# Fitting a two-helix minibinder to a flavodoxin domain

How do you cover a greasy surface while satisfying the polar groups beside it? That is the problem posed by this site on a flavodoxin domain-containing protein from Anaerorhabdus furcosa, where methionines and aromatic rings lie near loops rich in hydrogen-bonding groups.

Here is the target: MKQGIVIYGSHYGATEQYAREIAKQTGFECIQFQDIKSLDNYDTIVIGGGHYAGGITGLEKTMQKLPSYPVDLYIYSVGLSSKTKENLEKVNEAVRKIVPEEKVEDSHVFYYRGGMDMKKLSFIHKTMMKMMIGMTKKKPENELTSDDQGVIDLPNKAVDFVDVTQVNDLVRMIKG

And here is our starting binder, 65 residues long: MKKLTEEEKETKRDELEEEYFEGLDFLDYALEQMAKSGFSNAKELKKFLRKEMKKAYKKELKKIN

The structures and binding effects that follow are a prediction model's presumably reasonable guesses, and none has been measured. Each round alters the current lead. Replacements are always in the binder, and the residues they touch belong to the target.

## Along the first helix

We begin with E7M/M34K. Glu7 has no steady contact, while Met34 lies against the target's Gly150 and Leu154. Computed binding stays level. Met7 finds no partner and Lys34 keeps only Gly150, so the Leu154 contact seems dispensable here.

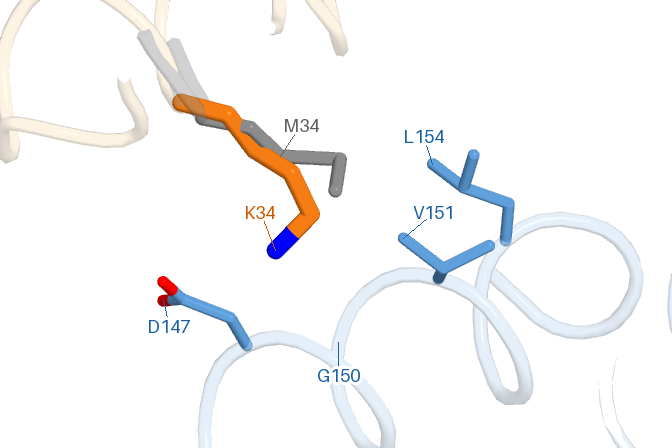
M34K near Gly150 and Leu154, with the old side chain gray, the new one orange and target residues blue. The close-ups each come from a single predicted structure, whose polar contacts are dashed; some don't hold up in repeat predictions, and the text doesn't count them.

Round two is Y29F, removing the hydroxyl from a ring that rests on Leu80, Val159 and Phe161. Computed binding holds steady. Phenylalanine keeps all three partners, suggesting that the ring does the work.

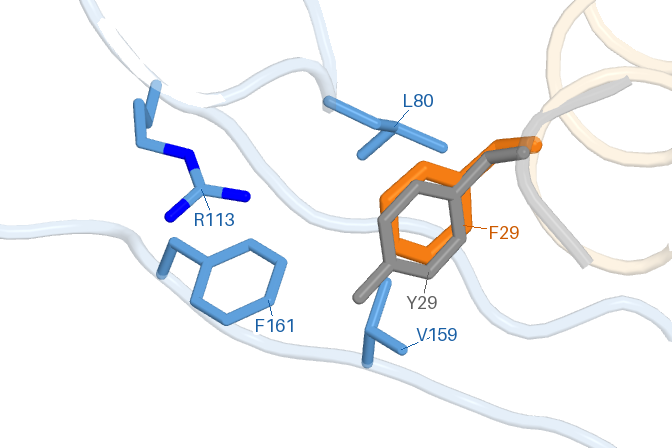
Y29F beside the target's Leu80, Val159 and Phe161.

Next comes T11Q/E18L. Thr11 has no consistent partner; Glu18 touches Ser10 and Thr57 and hydrogen-bonds to the Ser10 backbone. Again, computed binding hardly moves. Gln11 only grazes His11 and Gln34, and Leu18 keeps the packing without the hydrogen bond, which apparently matters little.

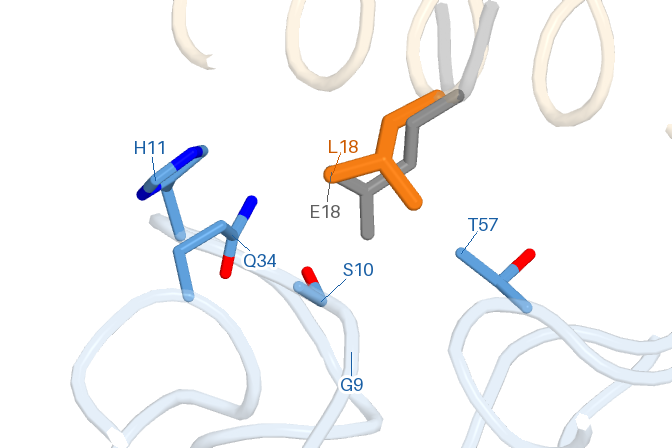
E18L with the target's Ser10, His11 and Thr57.

E18D shortens that same glutamate by one carbon, and computed binding is essentially unchanged. Asp18 bonds to Ser10 and the His11 backbone, probably an even trade. We still have our starting design.

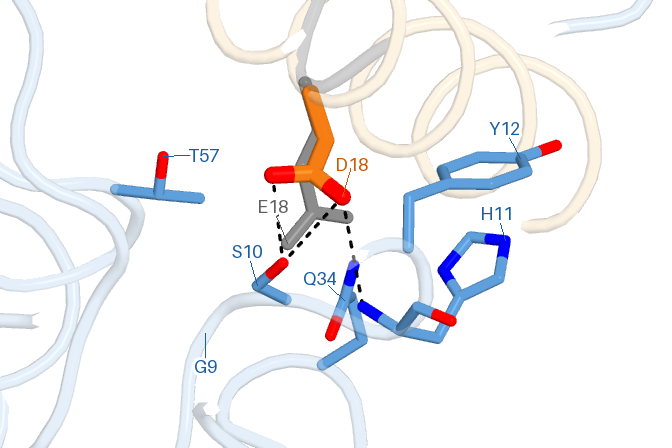
E18D with the target's Ser10, His11 and Thr57.

Now take E22K/M34L. Glu22 hydrogen-bonds to Ser10 and touches Met116; Met34 meets Gly150 and Leu154. The pair leaves computed binding where it was. Lys22 lies along Tyr12, Met116 and Leu121, and Leu34 retains Gly150. The binder's salt bridges to Lys61 disappear, perhaps offset by the new packing.

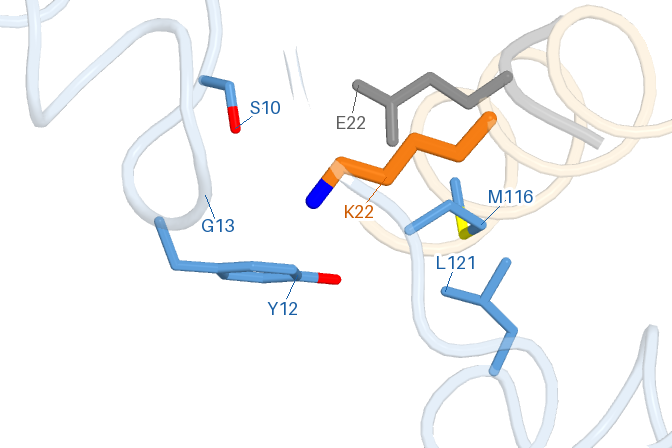
E22K among the target's Ser10, Tyr12, Met116 and Leu121.

## Where both helices meet the target

Round six, E22A/L49Y, changes Glu22, by Ser10 and Met116, together with Leu49, which rests on Met128 and Met131 from the second helix. Computed binding goes up, and this becomes the current lead. Tyr49 keeps both methionines and reaches Leu154. Ala22 touches the target's Tyr52, and the binder's Glu19 gains a hydrogen bond to Ser122. A ring may fill the methionine patch better, and alanine may relieve crowding, but we cannot divide the credit.

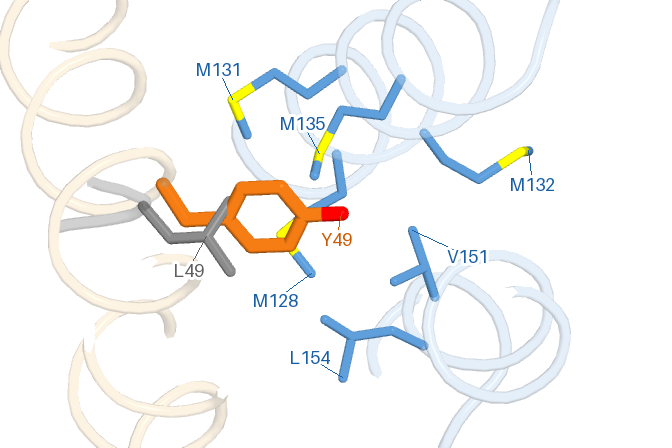
L49Y among the target's Met128, Met131 and Leu154.

Then we have Y29F/M53L. Tyr29 sits on Leu80, Val159 and Phe161, and Met53 on Ile124, Thr127 and Met128. Up goes computed binding, and both replacements carry forward. Phe29 keeps its partners, while Leu53 touches Ile124 and Thr127. Since Y29F was neutral earlier, I suspect the less flexible leucine, though the background has changed and the contacts offer no explanation.

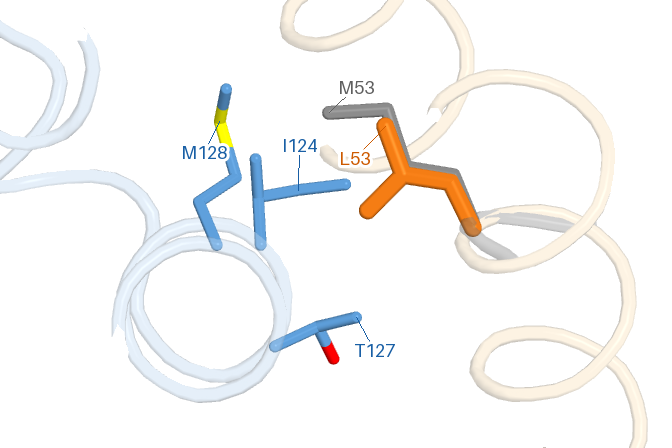
M53L beside the target's Ile124, Thr127 and Met128.

Consider E19I/Y49L. Glu19 touches Tyr12 and Leu121, and hydrogen-bonds to the Ser122 side chain and the backbone of Ser122, Phe123 and Ile124. Tyr49 covers Met128, Met131 and Leu154. Computed binding goes down. The binder shifts, Ile19 packs without any of those bonds, and Leu49 meets Met131 and Met135. A carboxylate suits the exposed backbone amides at the start of a helix, so losing it is a plausible cost, as is losing the ring.

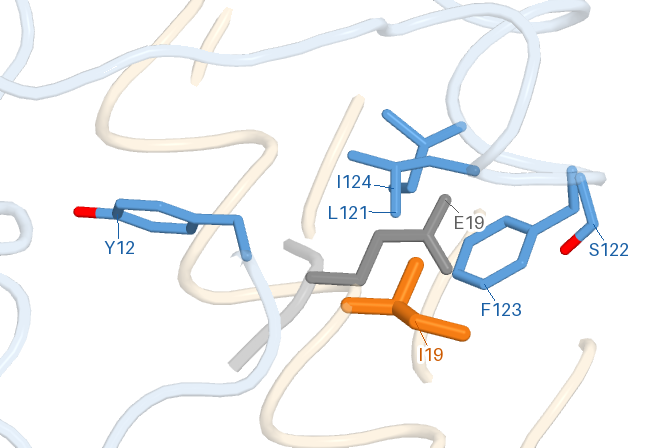
E19I beside the target's Ser122, Phe123 and Ile124.

## The first helix and the target's loops

In F21N/M34A, we replace Phe21, lying on the target's Ala53 and Gly54, and Met34, on Gly150. The result is a drop in computed binding. Asn21 meets Tyr52, Ala34 meets Val151, and the binder's Glu19 loses its bond to the Ser122 side chain. Two smaller residues probably bury less greasy surface.

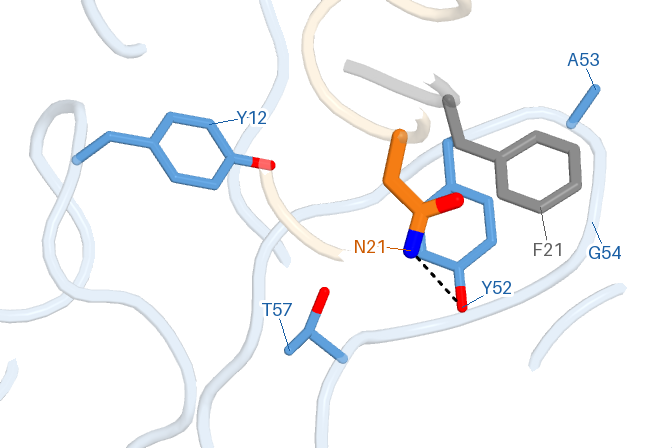
F21N near the target's Tyr52, Ala53 and Gly54.

Round ten is E18R/A22E. Glu18 now bonds to Ser10 and the His11 backbone and touches Tyr12 and Tyr52; Ala22 also touches Tyr52. Computed binding falls. Arg18 merely brushes Ser10 and His11, Glu22 returns to Met116, and Glu19 again loses its Ser122 side-chain bond. Two long side chains may fit poorly beside this loop.

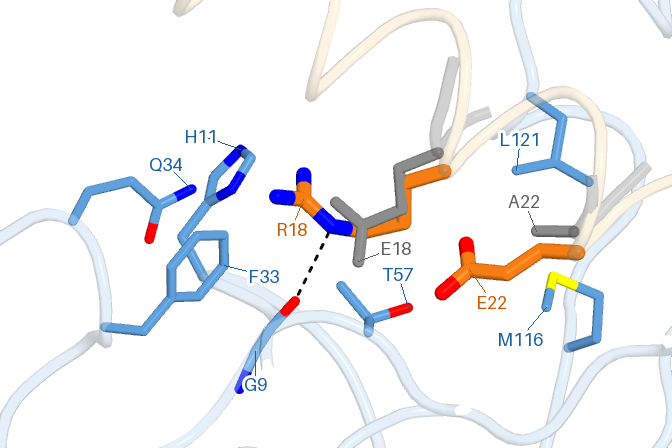
E18R/A22E with the target's His11, Thr57, Met116 and Leu121.

What about Y20F/L27M? Tyr20 leans on Phe123, and Leu27 only skims Met128 and Leu154. Here computed binding goes down. Yet Phe20 keeps Phe123, and Met27 settles against both its neighbours, so the contacts do not explain the loss.

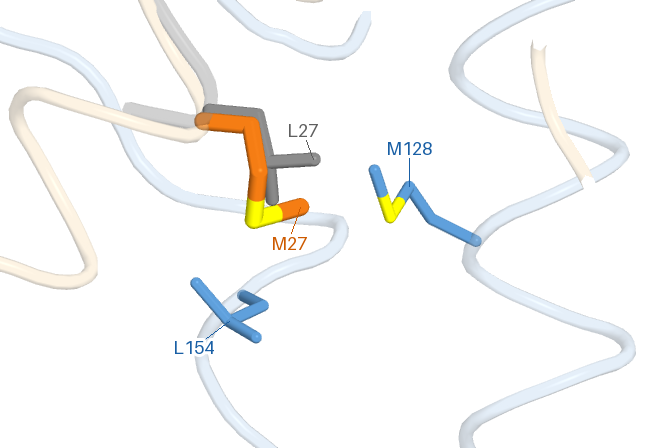
L27M beside the target's Met128 and Leu154.

E18M/F21K replaces the glutamate bonded to Ser10 and His11, and the ring over Ala53 and Gly54. Computed binding comes out about even. The binder repositions: Met18 touches Phe33 and Thr57 and bonds through its backbone to Tyr12, while Lys21 lies on Tyr52. Fresh contacts may compensate for lost ones, and we keep the current lead.

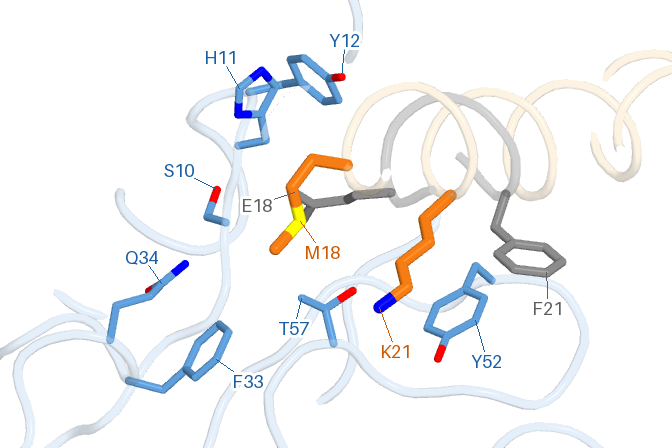
E18M/F21K with the target's Tyr12, Phe33, Tyr52 and Thr57.

## From Phe123 to the methionine patch

L16I moves a branch in a side chain that rests on Phe123. Computed binding rises, giving us a new lead. Ile16 still touches Phe123, the binder's Tyr20 and Ala56 let go of that ring, and its Phe21 gains Tyr52. The gain belongs to this single replacement, and subtle repacking is my guess at the cause.

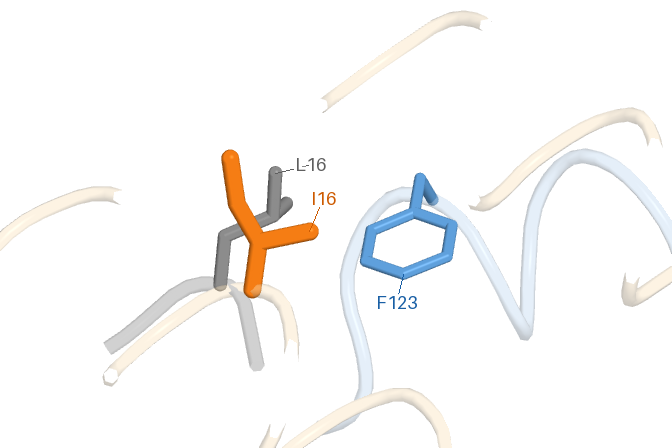
L16I against the target's Phe123.

Round fourteen is L45S, at a leucine touching Met135 and Val151. Down goes computed binding. Ser45 retains only Met135, the binder shifts, and its distant contacts with Ser10 and Lys61 weaken. A small polar residue probably cannot brace this hydrophobic end of the interface.

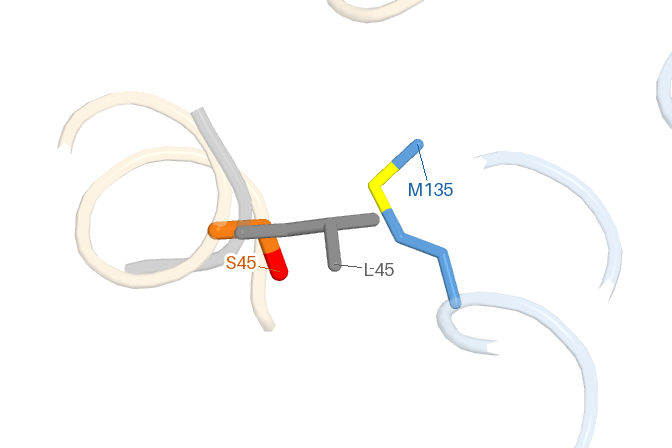
L45S near the target's Met135, with the old binder laid onto the new pose.

Now D25S/A56I. Asp25 touches the target's Tyr52 and bonds to its Ala53 backbone, while Ala56 faces Thr127. Computed binding declines. Ser25 preserves both interactions and Ile56 adds Phe123, but the binder's Tyr57 loses that ring and Leu45 loses Val151. Extra bulk may be displacing the second helix, although either replacement could be responsible.

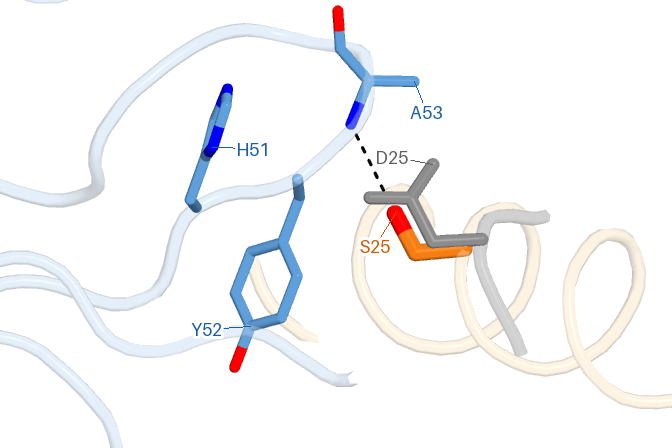
D25S beside the target's His51, Tyr52 and Ala53.

A56E changes only that alanine facing Thr127. Computed binding goes down. Glu56 touches the same threonine without gaining a hydrogen bond. Taken with the previous round, this suggests that the position prefers something small.

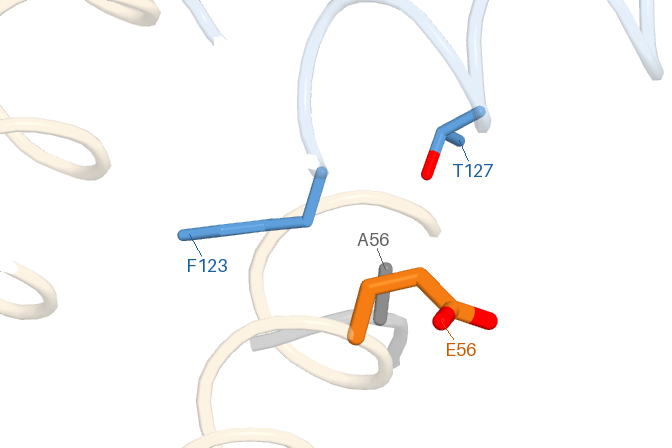
A56E near the target's Phe123 and Thr127.

## The polar edges

E18D/S40R alters Glu18, bonded to Ser10 and His11, and Ser40, in the binder's connecting loop, which bonds to Asp147 through both side chain and backbone. Computed binding goes up, and we keep the pair. Asp18 preserves its bonds and adds Thr57, whereas Arg40 scarcely reaches Asp147. Aspartate may fit better now that position 22 is alanine, or arginine may offer longer-range attraction. E18D alone was neutral in the starting design, so the cause remains open.

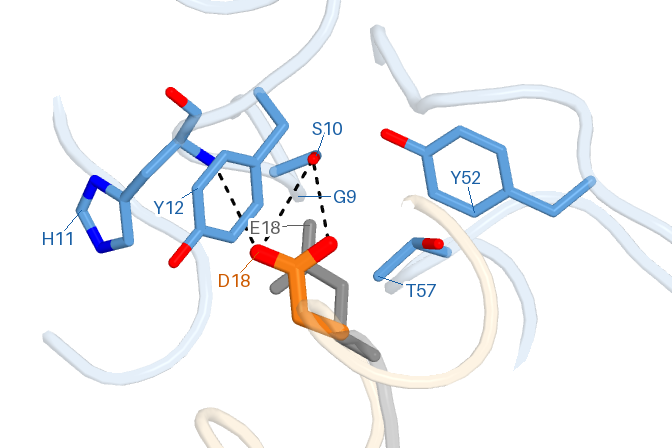
E18D among the target's Ser10, His11, Tyr12 and Thr57.

## The whole interface

That design is our best overall. It carries L16I/E18D/E22A/Y29F/S40R/L49Y/M53L, with a confidently predicted interface and computed binding far above the start.

Its sequence is: MKKLTEEEKETKRDEIEDEYFAGLDFLDFALEQMAKSGFRNAKELKKFYRKELKKAYKKELKKIN

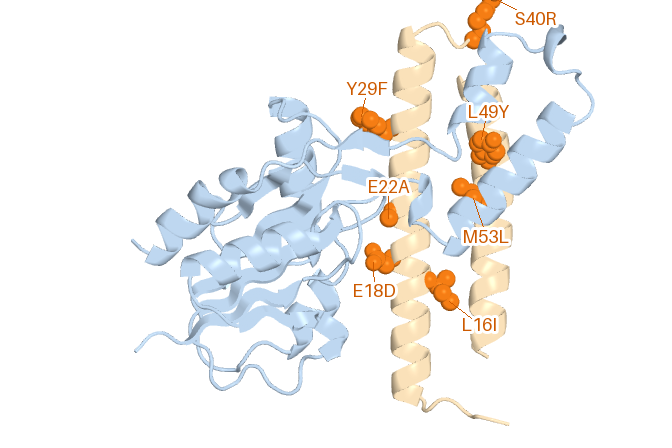
The final complex, with the target pale blue, the binder pale orange and side chains that differ from the start as orange spheres.

So what does this target want? The predictions favor a broad hydrophobic face. The binder's Phe26 and Phe29, the former never varied, cover the patch around Leu80 and Val159. Its Leu45, Phe48, Tyr49 and Leu53 cover the methionine-rich helix, and its Ile16 meets Phe123.

Alongside that face, they favor a carboxylate at binder position 19 for the target backbone from Ser122 to Ile124, and small residues at 22 and 56. Position 18 is more forgiving, with aspartate a good match for the Ser10 loop.

They argue against a small polar residue at 45 and glutamate at 56. Less certainly, because these came in pairs, avoid isoleucine at 19 or 56, arginine at 18 with glutamate at 22, shrinking 21 and 34 together, and combining Phe20 with Met27. An added contact does not by itself mean better predicted binding.